# Side chain by side chain: a minibinder for a DnaA domain protein

The starting design was a 67-residue minibinder that laid two helices against its target, a chromosomal replication initiator protein DnaA domain-containing protein from Alphaproteobacteria. All structures here were computer models, and every effect on binding was predicted from them rather than measured.

Target sequence: MSTRSPQIPLDLVPKPDLGSGSFQYASSNAEARRALERSEWANNTLAIVGPKGCGKTHLGHIWSVENDAISLDGRDVFVPKKEWKYRALWIDNAAEADEFTLFTLINMAISGDLQALLLTDMMPPVSWNVQIPDLHSRLRNVQIARIEEPDDNLLTGILLKIFKDRGLKVSDSLISYLLTNTERSVGALRSLIVELDEAAAIEKINVTRSFASKYLQNKRG

Starting design: PSKAEQIAQLREEHEDTLEIFSDDFKNSLKRAAGDEDGTRRIHKFNVAFKAHADRLLLAAIAEVRAQ

Folding the sequences together gives this model.
């Protein structure tokens, strides 16, 4: 029997779980976690900022489930909706939201017409280059919690979770190799594991350090 | 739903949006009490908000009609 049985194509593998149990707790995200645990934010508004792939969307999802919040993507936010009043809202990619609507939502949080407003984006609110001057003034006063760039402990935990979610067994030497020889971003590592799993599945072998080394040498990575 | 029904729904949503902006305008005036420059900006902004909502409605209606 092969060491990898059954061989399952990638499109049949379950997608990653965004629940609180799968989130990797680390010092780099402690500020954001503490801010989200508080019941009181200045003006009922909090911005979580951090680099791509740092876990801000995952934290936003966790918070939204815990608070029965309406979850929005800023790229799809164009007008305020009546059903948002007195609700908690989470806007991911908040810098991309319609400026008139974003200004209105911040004002509603200030006045208590929202239970809470959570904003997540890569850059702090003052850097969003908004054109409406009064919105710029509001954004300067938004409470911020930062997520730092991931360290080795966080990246190791994320790698272990990705391999586990895909049903793959991994060695410590493979983890160390990946951390040393690849881009140190969560997104880059996740994409690489997908590639390695697909390539290994075609050859019907395990994803080992030796396999990964050969793959990356051929790819020039 | 028919095109007429879609447009009616868009107009109803537009009325809701205008109500939300009106409430925000009233609250903003209360916060700016005693600030003449702030009050002037809020009046200008209220006009801009309504124009913004009107543009979005007209664009959405045009999109339905082009289906």
């Amino acid at each position: 029997m092969s060491t990898r049985s059954p061989q399952i194509p990638l499109d049949l593998v379950p997608k990653p779980d965004l629940g609180s149990g799968s989130f990797q707790y680390a010092s780099s995200n402690a500020e954001a976690r503490r801010a989200l645990e508080r019941s009181e934010w200045a003006n009922n508004t909090l911005a979580i900022v951090g680099p791509k792939g740092c876990g801000k969307t995952h934290l936003g999802h966790i918070w939204s489930v815990e608070n029965d919040a309406i979850s929005l993507d800023g790229r799809d936010v164009f007008v305020p909706k009546k059903e948002w009043k007195y609700r908690a809202l989470w806007i991911d990619n908040a810098a991309e939201a319609d400026e008139f609507t974003l200004f209105t939502l911040i004002n509603m949080a200030i006045s208590g017409d929202l239970q809470a407003l959570l904003l997540t984006d890569m850059m702090p609110p003052v850097s969003w280059n908004v054109q409406i001057p009064d919105l710029h003034s509001r954004l300067r006063n938004v409470q911020i919690a930062r997520i730092e760039e991931p360290d080795d402990n966080l990246l190791t935990g994320i790698l272990l979770k990705i391999f586990k979610d895909r049903g793959l067994k991994v060695s410590d030497s493979l983890i160390s190799y990946l951390l040393t020889n690849t881009e140190r971003s969560v997104g880059a590592l996740r994409s690489l594991i997908v590639e390695l799993d697909e390539a290994a599945a075609i050859e019907k072998i395990n994803v080992t350090r030796s396999f990964a080394s050969k793959y990356l040498q051929n790819k020039r990575g | 739903p028919s095109k007429a029904e879609q447009i009616a729904q868009l107009r109803e949503e537009h009325e809701d949006t205008l109500e939300i902006f009106s409430d925000d305008f009233k609250n903003s005036l209360k916060r700016a009490a005693g600030d003449e420059d702030g009050t002037r900006r809020i009046h200008k902004f209220n006009v801009a908000f309504k124009a913004h909502a009107d543009r979005l409605l007209l664009a959405a209606i045009a999109e339905v009609r082009a289906q």

The binder's first helix followed a target loop, with Thr17 against the target's Val79 and Ile20 against its Pro80, Lys81 and neighbouring Lys82. Binder Asp16 and Glu19 formed salt bridges with that same Lys82. Further along, binder Phe21 touched target Pro80 and Thr104, binder Asp24 hydrogen-bonded to target Asn107, and binder Arg31 sat near a like charge, target Arg138.

The second helix covered a hydrophobic patch made of the target's Phe100, Phe103 and Ile132, using its own Phe45, Ala48 and Phe49. Polar contacts flanked the patch: binder Arg41 paired with target Asp134, and binder His52 hydrogen-bonded to target Asp98.

Each variant was made from the best design so far, the incumbent, and compared with it.

## 1. A48V and H52M

The variant carrying A48V and H52M was predicted to be a far weaker binder than the starting design. Both original residues had rested on target Phe100, with His52 also bonding to target Asp98. Afterwards, the binder could not be placed reliably. Methionine lacks histidine's polar ring and valine needs more room than alanine, so either could have been responsible. Neither was kept.

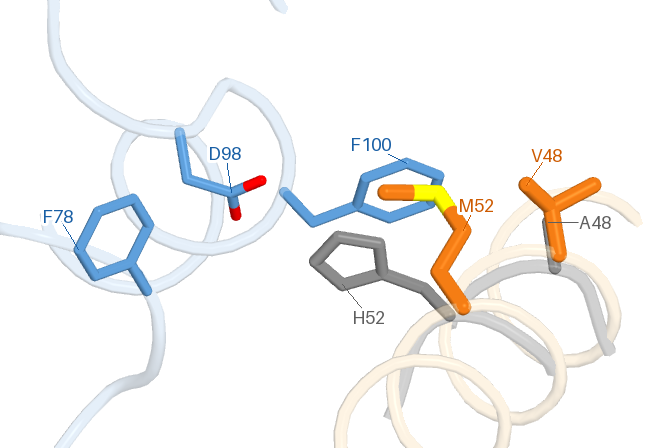
H52M and A48V overlaid on the earlier pose, with old side chains in gray, new ones in orange, and target Phe78, Asp98 and Phe100 in blue. Each close-up shows one of several predicted models, with close polar atoms joined by dashes; some don't hold up in repeat predictions, and the text doesn't count them.

## 2. I20V

I20V moved predicted binding upward. Valine, one carbon smaller than isoleucine, held on to target Pro80 and Lys82 while letting go of Lys81, and binder Phe49 now reached Pro80 too. The shorter side chain may have let the binder settle more comfortably against the loop. This variant became the incumbent.

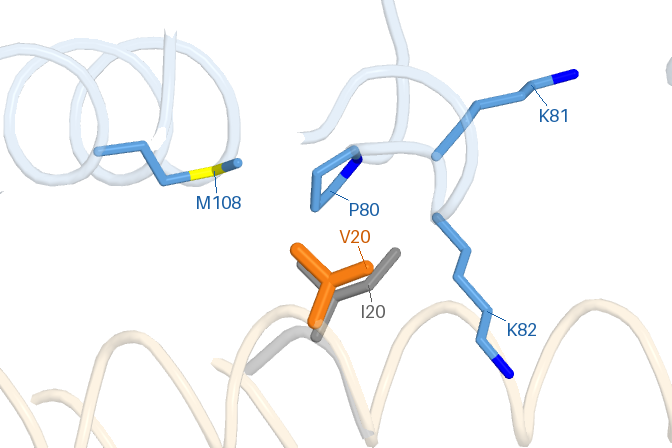
I20V beside target Pro80, Lys81, Lys82 and Met108, with the old binder overlaid on the new pose.

## 3. E13Y and Q67Y

With E13Y and Q67Y in place, the binder was expected to fall far short of the incumbent. Neither Glu13, in the first helix, nor Gln67, at the binder's tail, had touched the target consistently, yet the variant had no dependable binding position. The contacts did not explain this result, and both tyrosines were dropped.

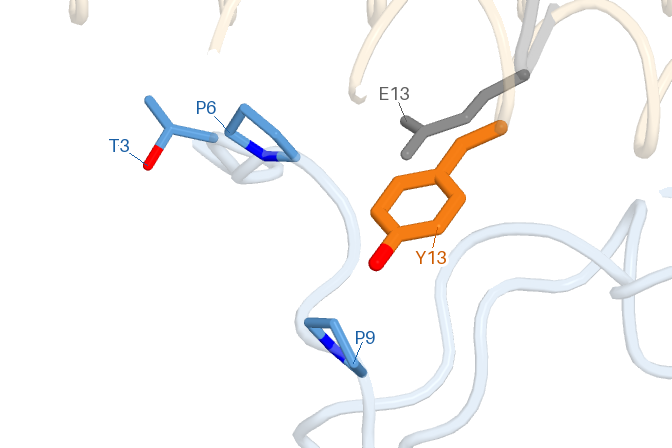
E13Y, shown with target Thr3, Pro6 and Pro9.

## 4. R41I

The R41I variant was a much weaker binder than the incumbent in the predictions. Binder Arg41 had formed a salt bridge with target Asp134 beside the hydrophobic patch. Isoleucine is shorter and uncharged, and with it no convincing complex emerged. The charge pair probably helped position the second helix, and the arginine stayed.

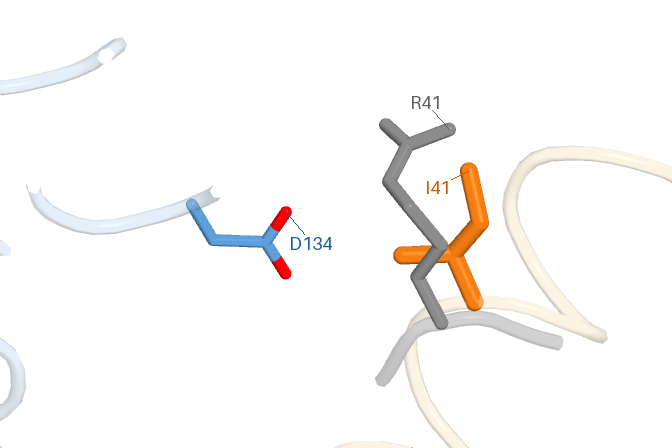
R41I, shown with target Asp134.

## 5. V20A and F45E

For V20A with F45E, the direction of predicted binding was steeply downward. Binder Val20 had leaned on target Pro80 and Lys82, and binder Phe45 on target Phe100, Phe103 and Ile132. The variant's placement was uncertain. Burying glutamate among hydrocarbon groups is generally costly, and alanine may have been too short for the loop, but their effects could not be separated. Both were discarded.

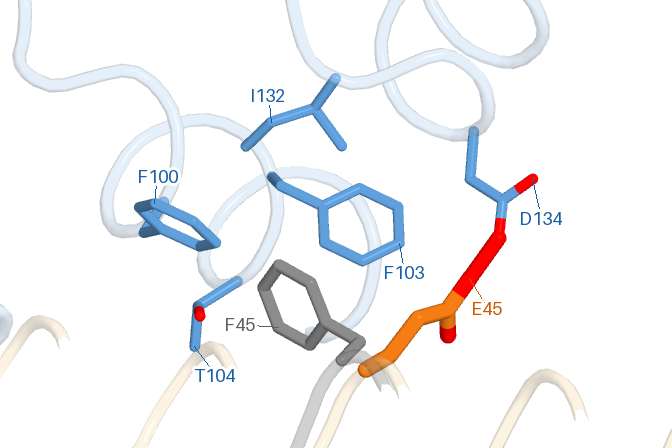
F45E, shown with target Phe100, Phe103, Thr104, Ile132 and Asp134.

## 6. E19Y

With E19Y, the binder was predicted to underperform the incumbent by a wide margin. Its Glu19 had paired with target Lys82, and the tyrosine version gave no trustworthy arrangement of the two chains. Binder Asp16 was still available to that lysine, which suggested that it could not make up for the missing charge alone. Glu19 was retained.

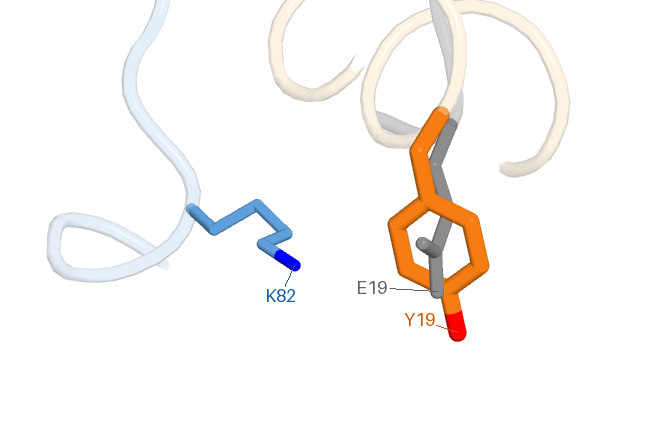
E19Y, shown with target Lys82.

## 7. V20I and L56K

The variant combining V20I and L56K was computed to be a weaker binder than the incumbent. The restored isoleucine touched target Pro80 and Lys81, where valine had touched Pro80 and Lys82. Binder Leu56 had only grazed target Phe78 and Val79, and lysine likewise just brushed Phe78 and Asp98. The result agreed with variant 2's preference for valine but left the lysine's own effect unclear. The incumbent stood.

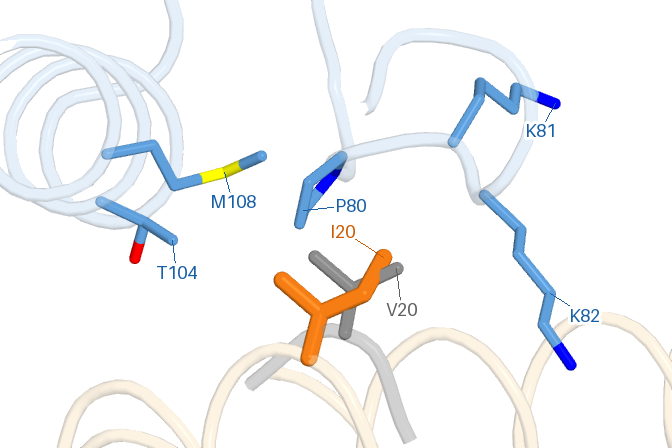
V20I among target Pro80, Lys81, Lys82, Thr104 and Met108.

## 8. H52Q

H52Q sent predicted binding sharply down. Binder His52 had hydrogen-bonded to target Asp98 while lying against Phe100, and with glutamine the model found no reliable fit. Glutamine can also donate hydrogen bonds, so polarity alone seemed insufficient. Histidine's flat, compact ring may have suited both jobs at once, and it stayed.

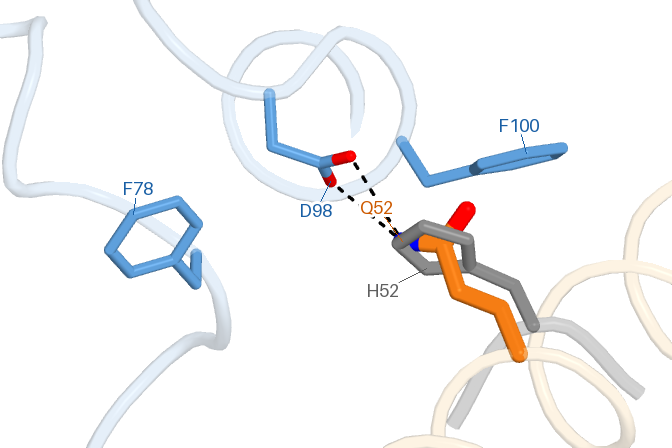
H52Q, shown with target Phe78, Asp98 and Phe100.

## 9. F25H and F45V

With F25H and F45V in place, the binder was predicted to outbind the incumbent. Its position 25 made no lasting contact with the target before or after. At position 45, phenylalanine had spanned target Phe100, Phe103 and Ile132, whereas valine met only Phe103.

A smaller hydrophobic group may have eased crowding, or the histidine may have acted through the binder's own fold. Neither mutation was tested alone, so neither could take the credit. Both joined I20V in the new incumbent.

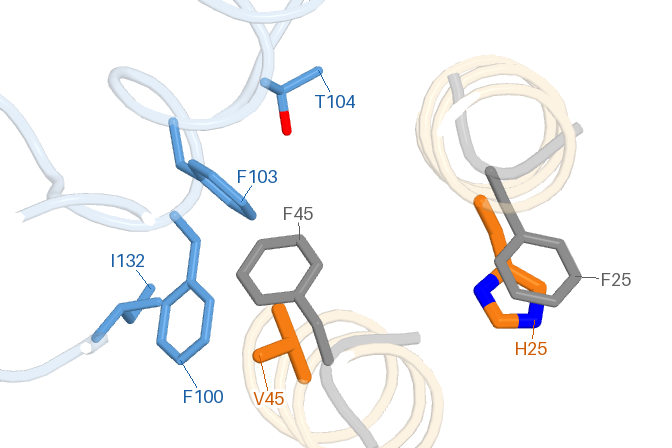
F45V and F25H, shown with target Phe100, Phe103, Thr104 and Ile132.

## 10. H52W

The H52W variant was modelled as a far weaker binder than the incumbent. Tryptophan still lay against target Asp98 and Phe100 and also reached Phe78 and Val79, but the hydrogen bond to Asp98 was gone. Broader contact apparently did not replace histidine's particular size and bonding geometry, a reading consistent with the glutamine and methionine variants. His52 remained.

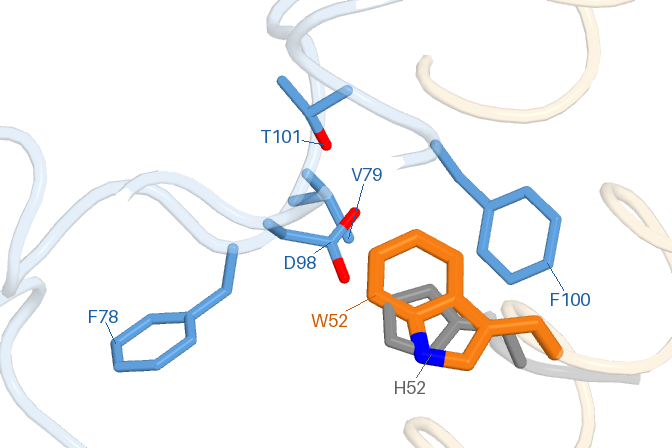
H52W among target Phe78, Val79, Asp98, Phe100 and Thr101.

## 11. F21W

For F21W, predicted binding went down. In the incumbent, binder Phe21 rested on target Pro80. Tryptophan kept that contact, extended to target Phe100 and Thr104, and hydrogen-bonded to the latter. Meanwhile, binder Thr17 lost its hydrogen bond to the backbone of target Pro80. The larger ring may have shifted the first helix along the loop, costing more than it gained. It was not carried forward.

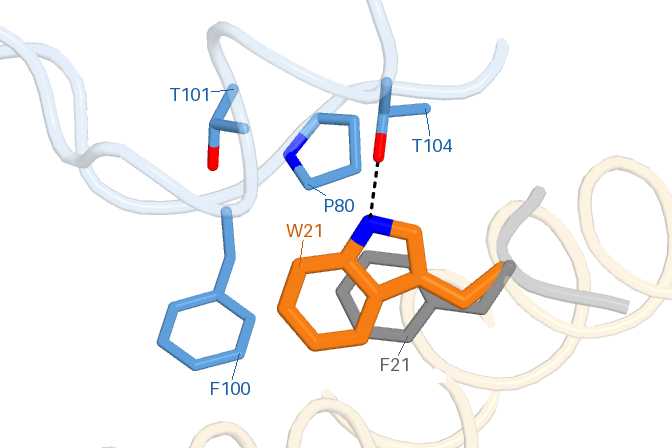
F21W among target Pro80, Phe100, Thr101 and Thr104.

## 12. I42N

Carrying I42N, the binder was expected to do far worse than the incumbent. Its Ile42 had only skimmed target Asp134, and asparagine made no consistent contact, while binder Glu19 gained some packing against target Lys82. These small shifts did not account for so large a drop. Asparagine is polar and a poor helix former, so it may have unsettled the binder itself. Isoleucine was kept.

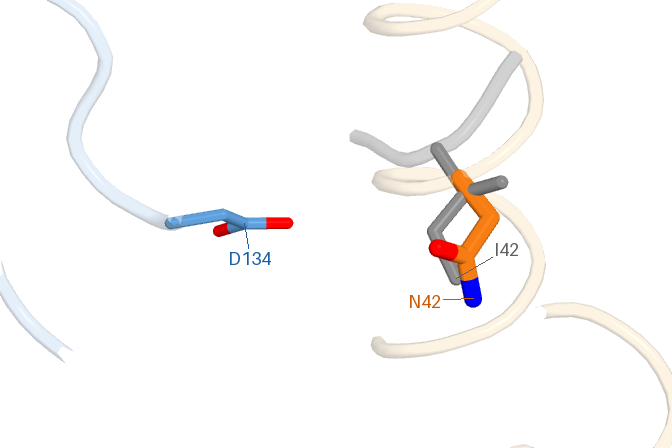
I42N, shown with target Asp134.

## 13. A48R

The A48R variant was predicted to bind more weakly than the incumbent. Arginine sat against target Phe100, as alanine had, and binder Phe21 picked up contact with target Thor104, so the contacts offered no clear cause. One possibility was the cost of holding a long, charged side chain beside a hydrophobic patch. Alanine stayed.

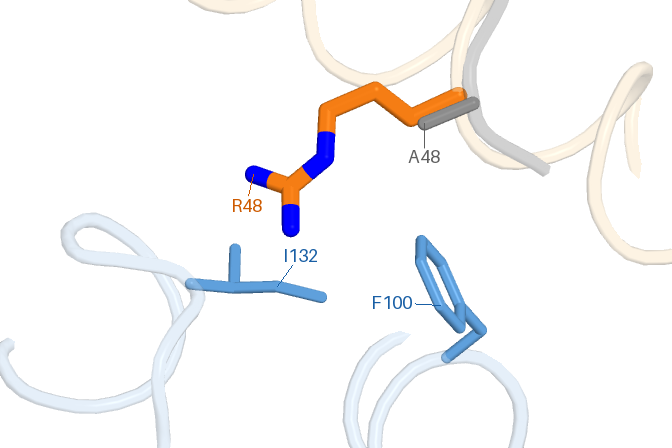
A48R, shown with target Phe100 and Ile132.

## 14. T17F and F49K

Together, T17F and F49K drove predicted binding far downward. Binder Thr17 had touched target Val79 and Pro80 and bonded to the Pro80 backbone, while binder Phe49 had covered target Phe100 and Phe103. The variant could not be positioned with any certainty. Phenylalanine lacks threonine's hydroxyl, and lysine would bring charge into the aromatic patch, so either or both could have hurt. Neither was adopted.

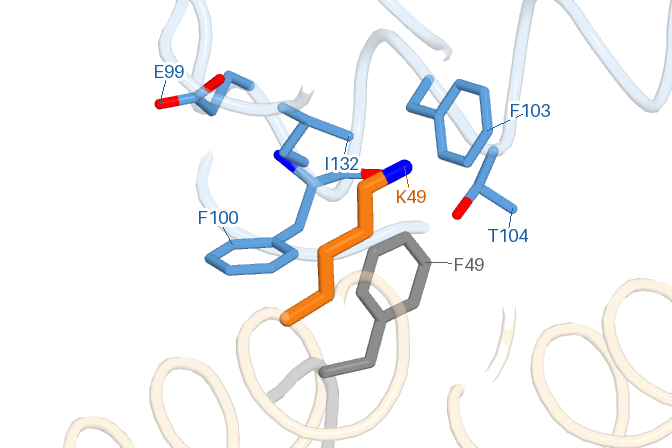
F49K overlaid on the earlier pose, with target Glu99, Phe100, Phe103, Thr104 and Ile132.

## 15. F49A

With F49A in place, the binder was predicted to outbind the incumbent by a large margin. Alanine gave up target Phe103 but stayed against Phe100. Elsewhere, binder Phe21 and Val45 both gained contact with that same Phe100, and binder Arg31 came to rest on target Asn107.

The bulky ring may have been acting as a spacer, whose removal let both helices fit more closely around the target's own aromatic side chain. This variant became the incumbent.

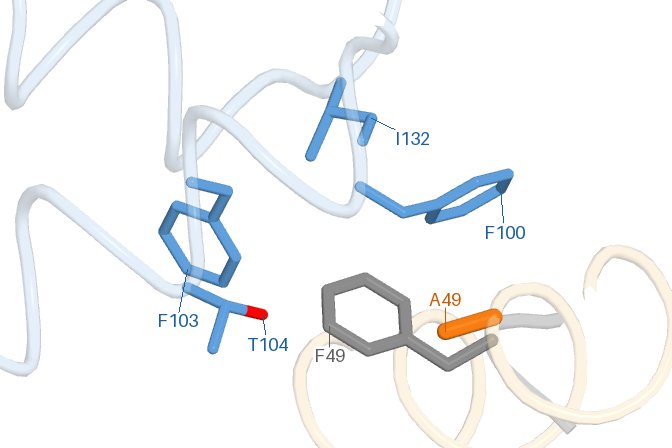
F49A beside target Phe100, Phe103, Thr104 and Ile132.

## 16. L56V

The L56V variant was about level with the incumbent in predicted binding. Binder Leu56 by now rested on target Phe78, and valine touched both Phe78 and Val79. This edge of the interface seemed to accept either hydrophobic side chain, and leucine was left in place.

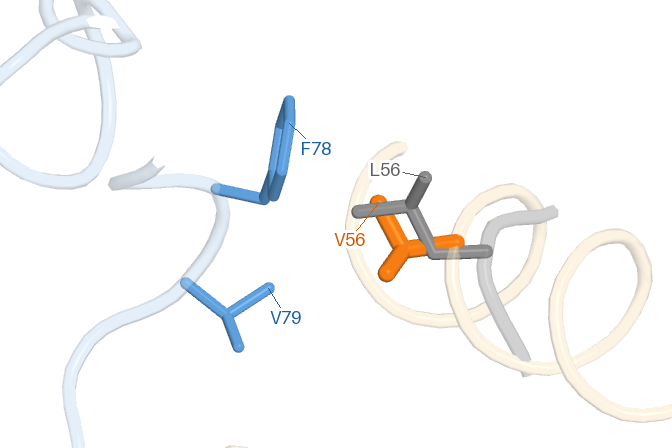
L56V beside target Phe78 and Val79.

## The final design

The best design overall was variant 15, carrying I20V, F25H, F45V and F49A. It was predicted to bind far better than the start, and its interface was modelled with confidence.

Final design: PSKAEQIAQLREEHEDTLEVFSDDHKNSLKRAAGDEDGTRRIHKVNVAAKAHADRLLLAAIAEVRAQ

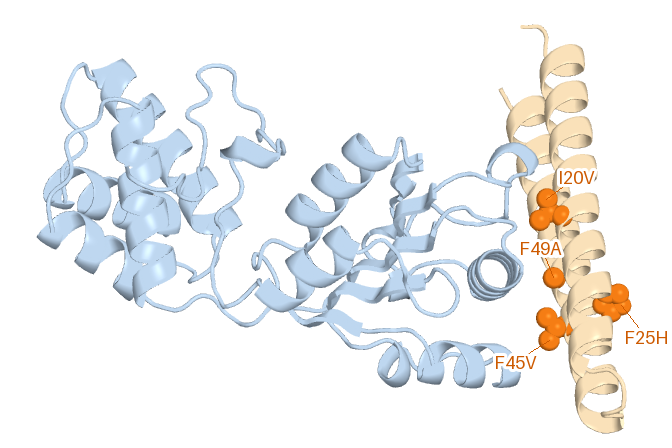
The whole final complex, with the target in pale blue, the binder in pale orange, and side chains that differ from the start as orange spheres.

## What this target wants from a binder

Over the target's Phe100 and Phe103, the predictions favored small hydrophobic side chains: the binder's Val45, Ala48 and Ala49. The clearest evidence was for alanine at 49, since valine at 45 arrived together with His25.

On either side of that patch, they favored specific polar partners, with binder Arg41 for target Asp134 and binder His52 for target Asp98. They also preferred isoleucine to asparagine at binder position 42, despite its slight contact, while position 56 took leucine or valine about equally.

Along the target's stretch from Val79 to Lys82, the favored binder had a negative charge at 19, valine rather than isoleucine at 20, and phenylalanine rather than tryptophan at 21. Its Thr17 and Asp24 supplied hydrogen bonds to the target's Pro80 backbone and Asn107 respectively, though neither was tested alone.

The predictions argued against removing the salt bridges at binder positions 19 and 41, replacing His52, or adding bulk simply to touch more of the target. Charge facing the aromatic patch also looked risky, although only A48R tested it in isolation. Overall, they favored a compact hydrophobic centre that left room for the target's rings, with matched charges and hydrogen bonds around it.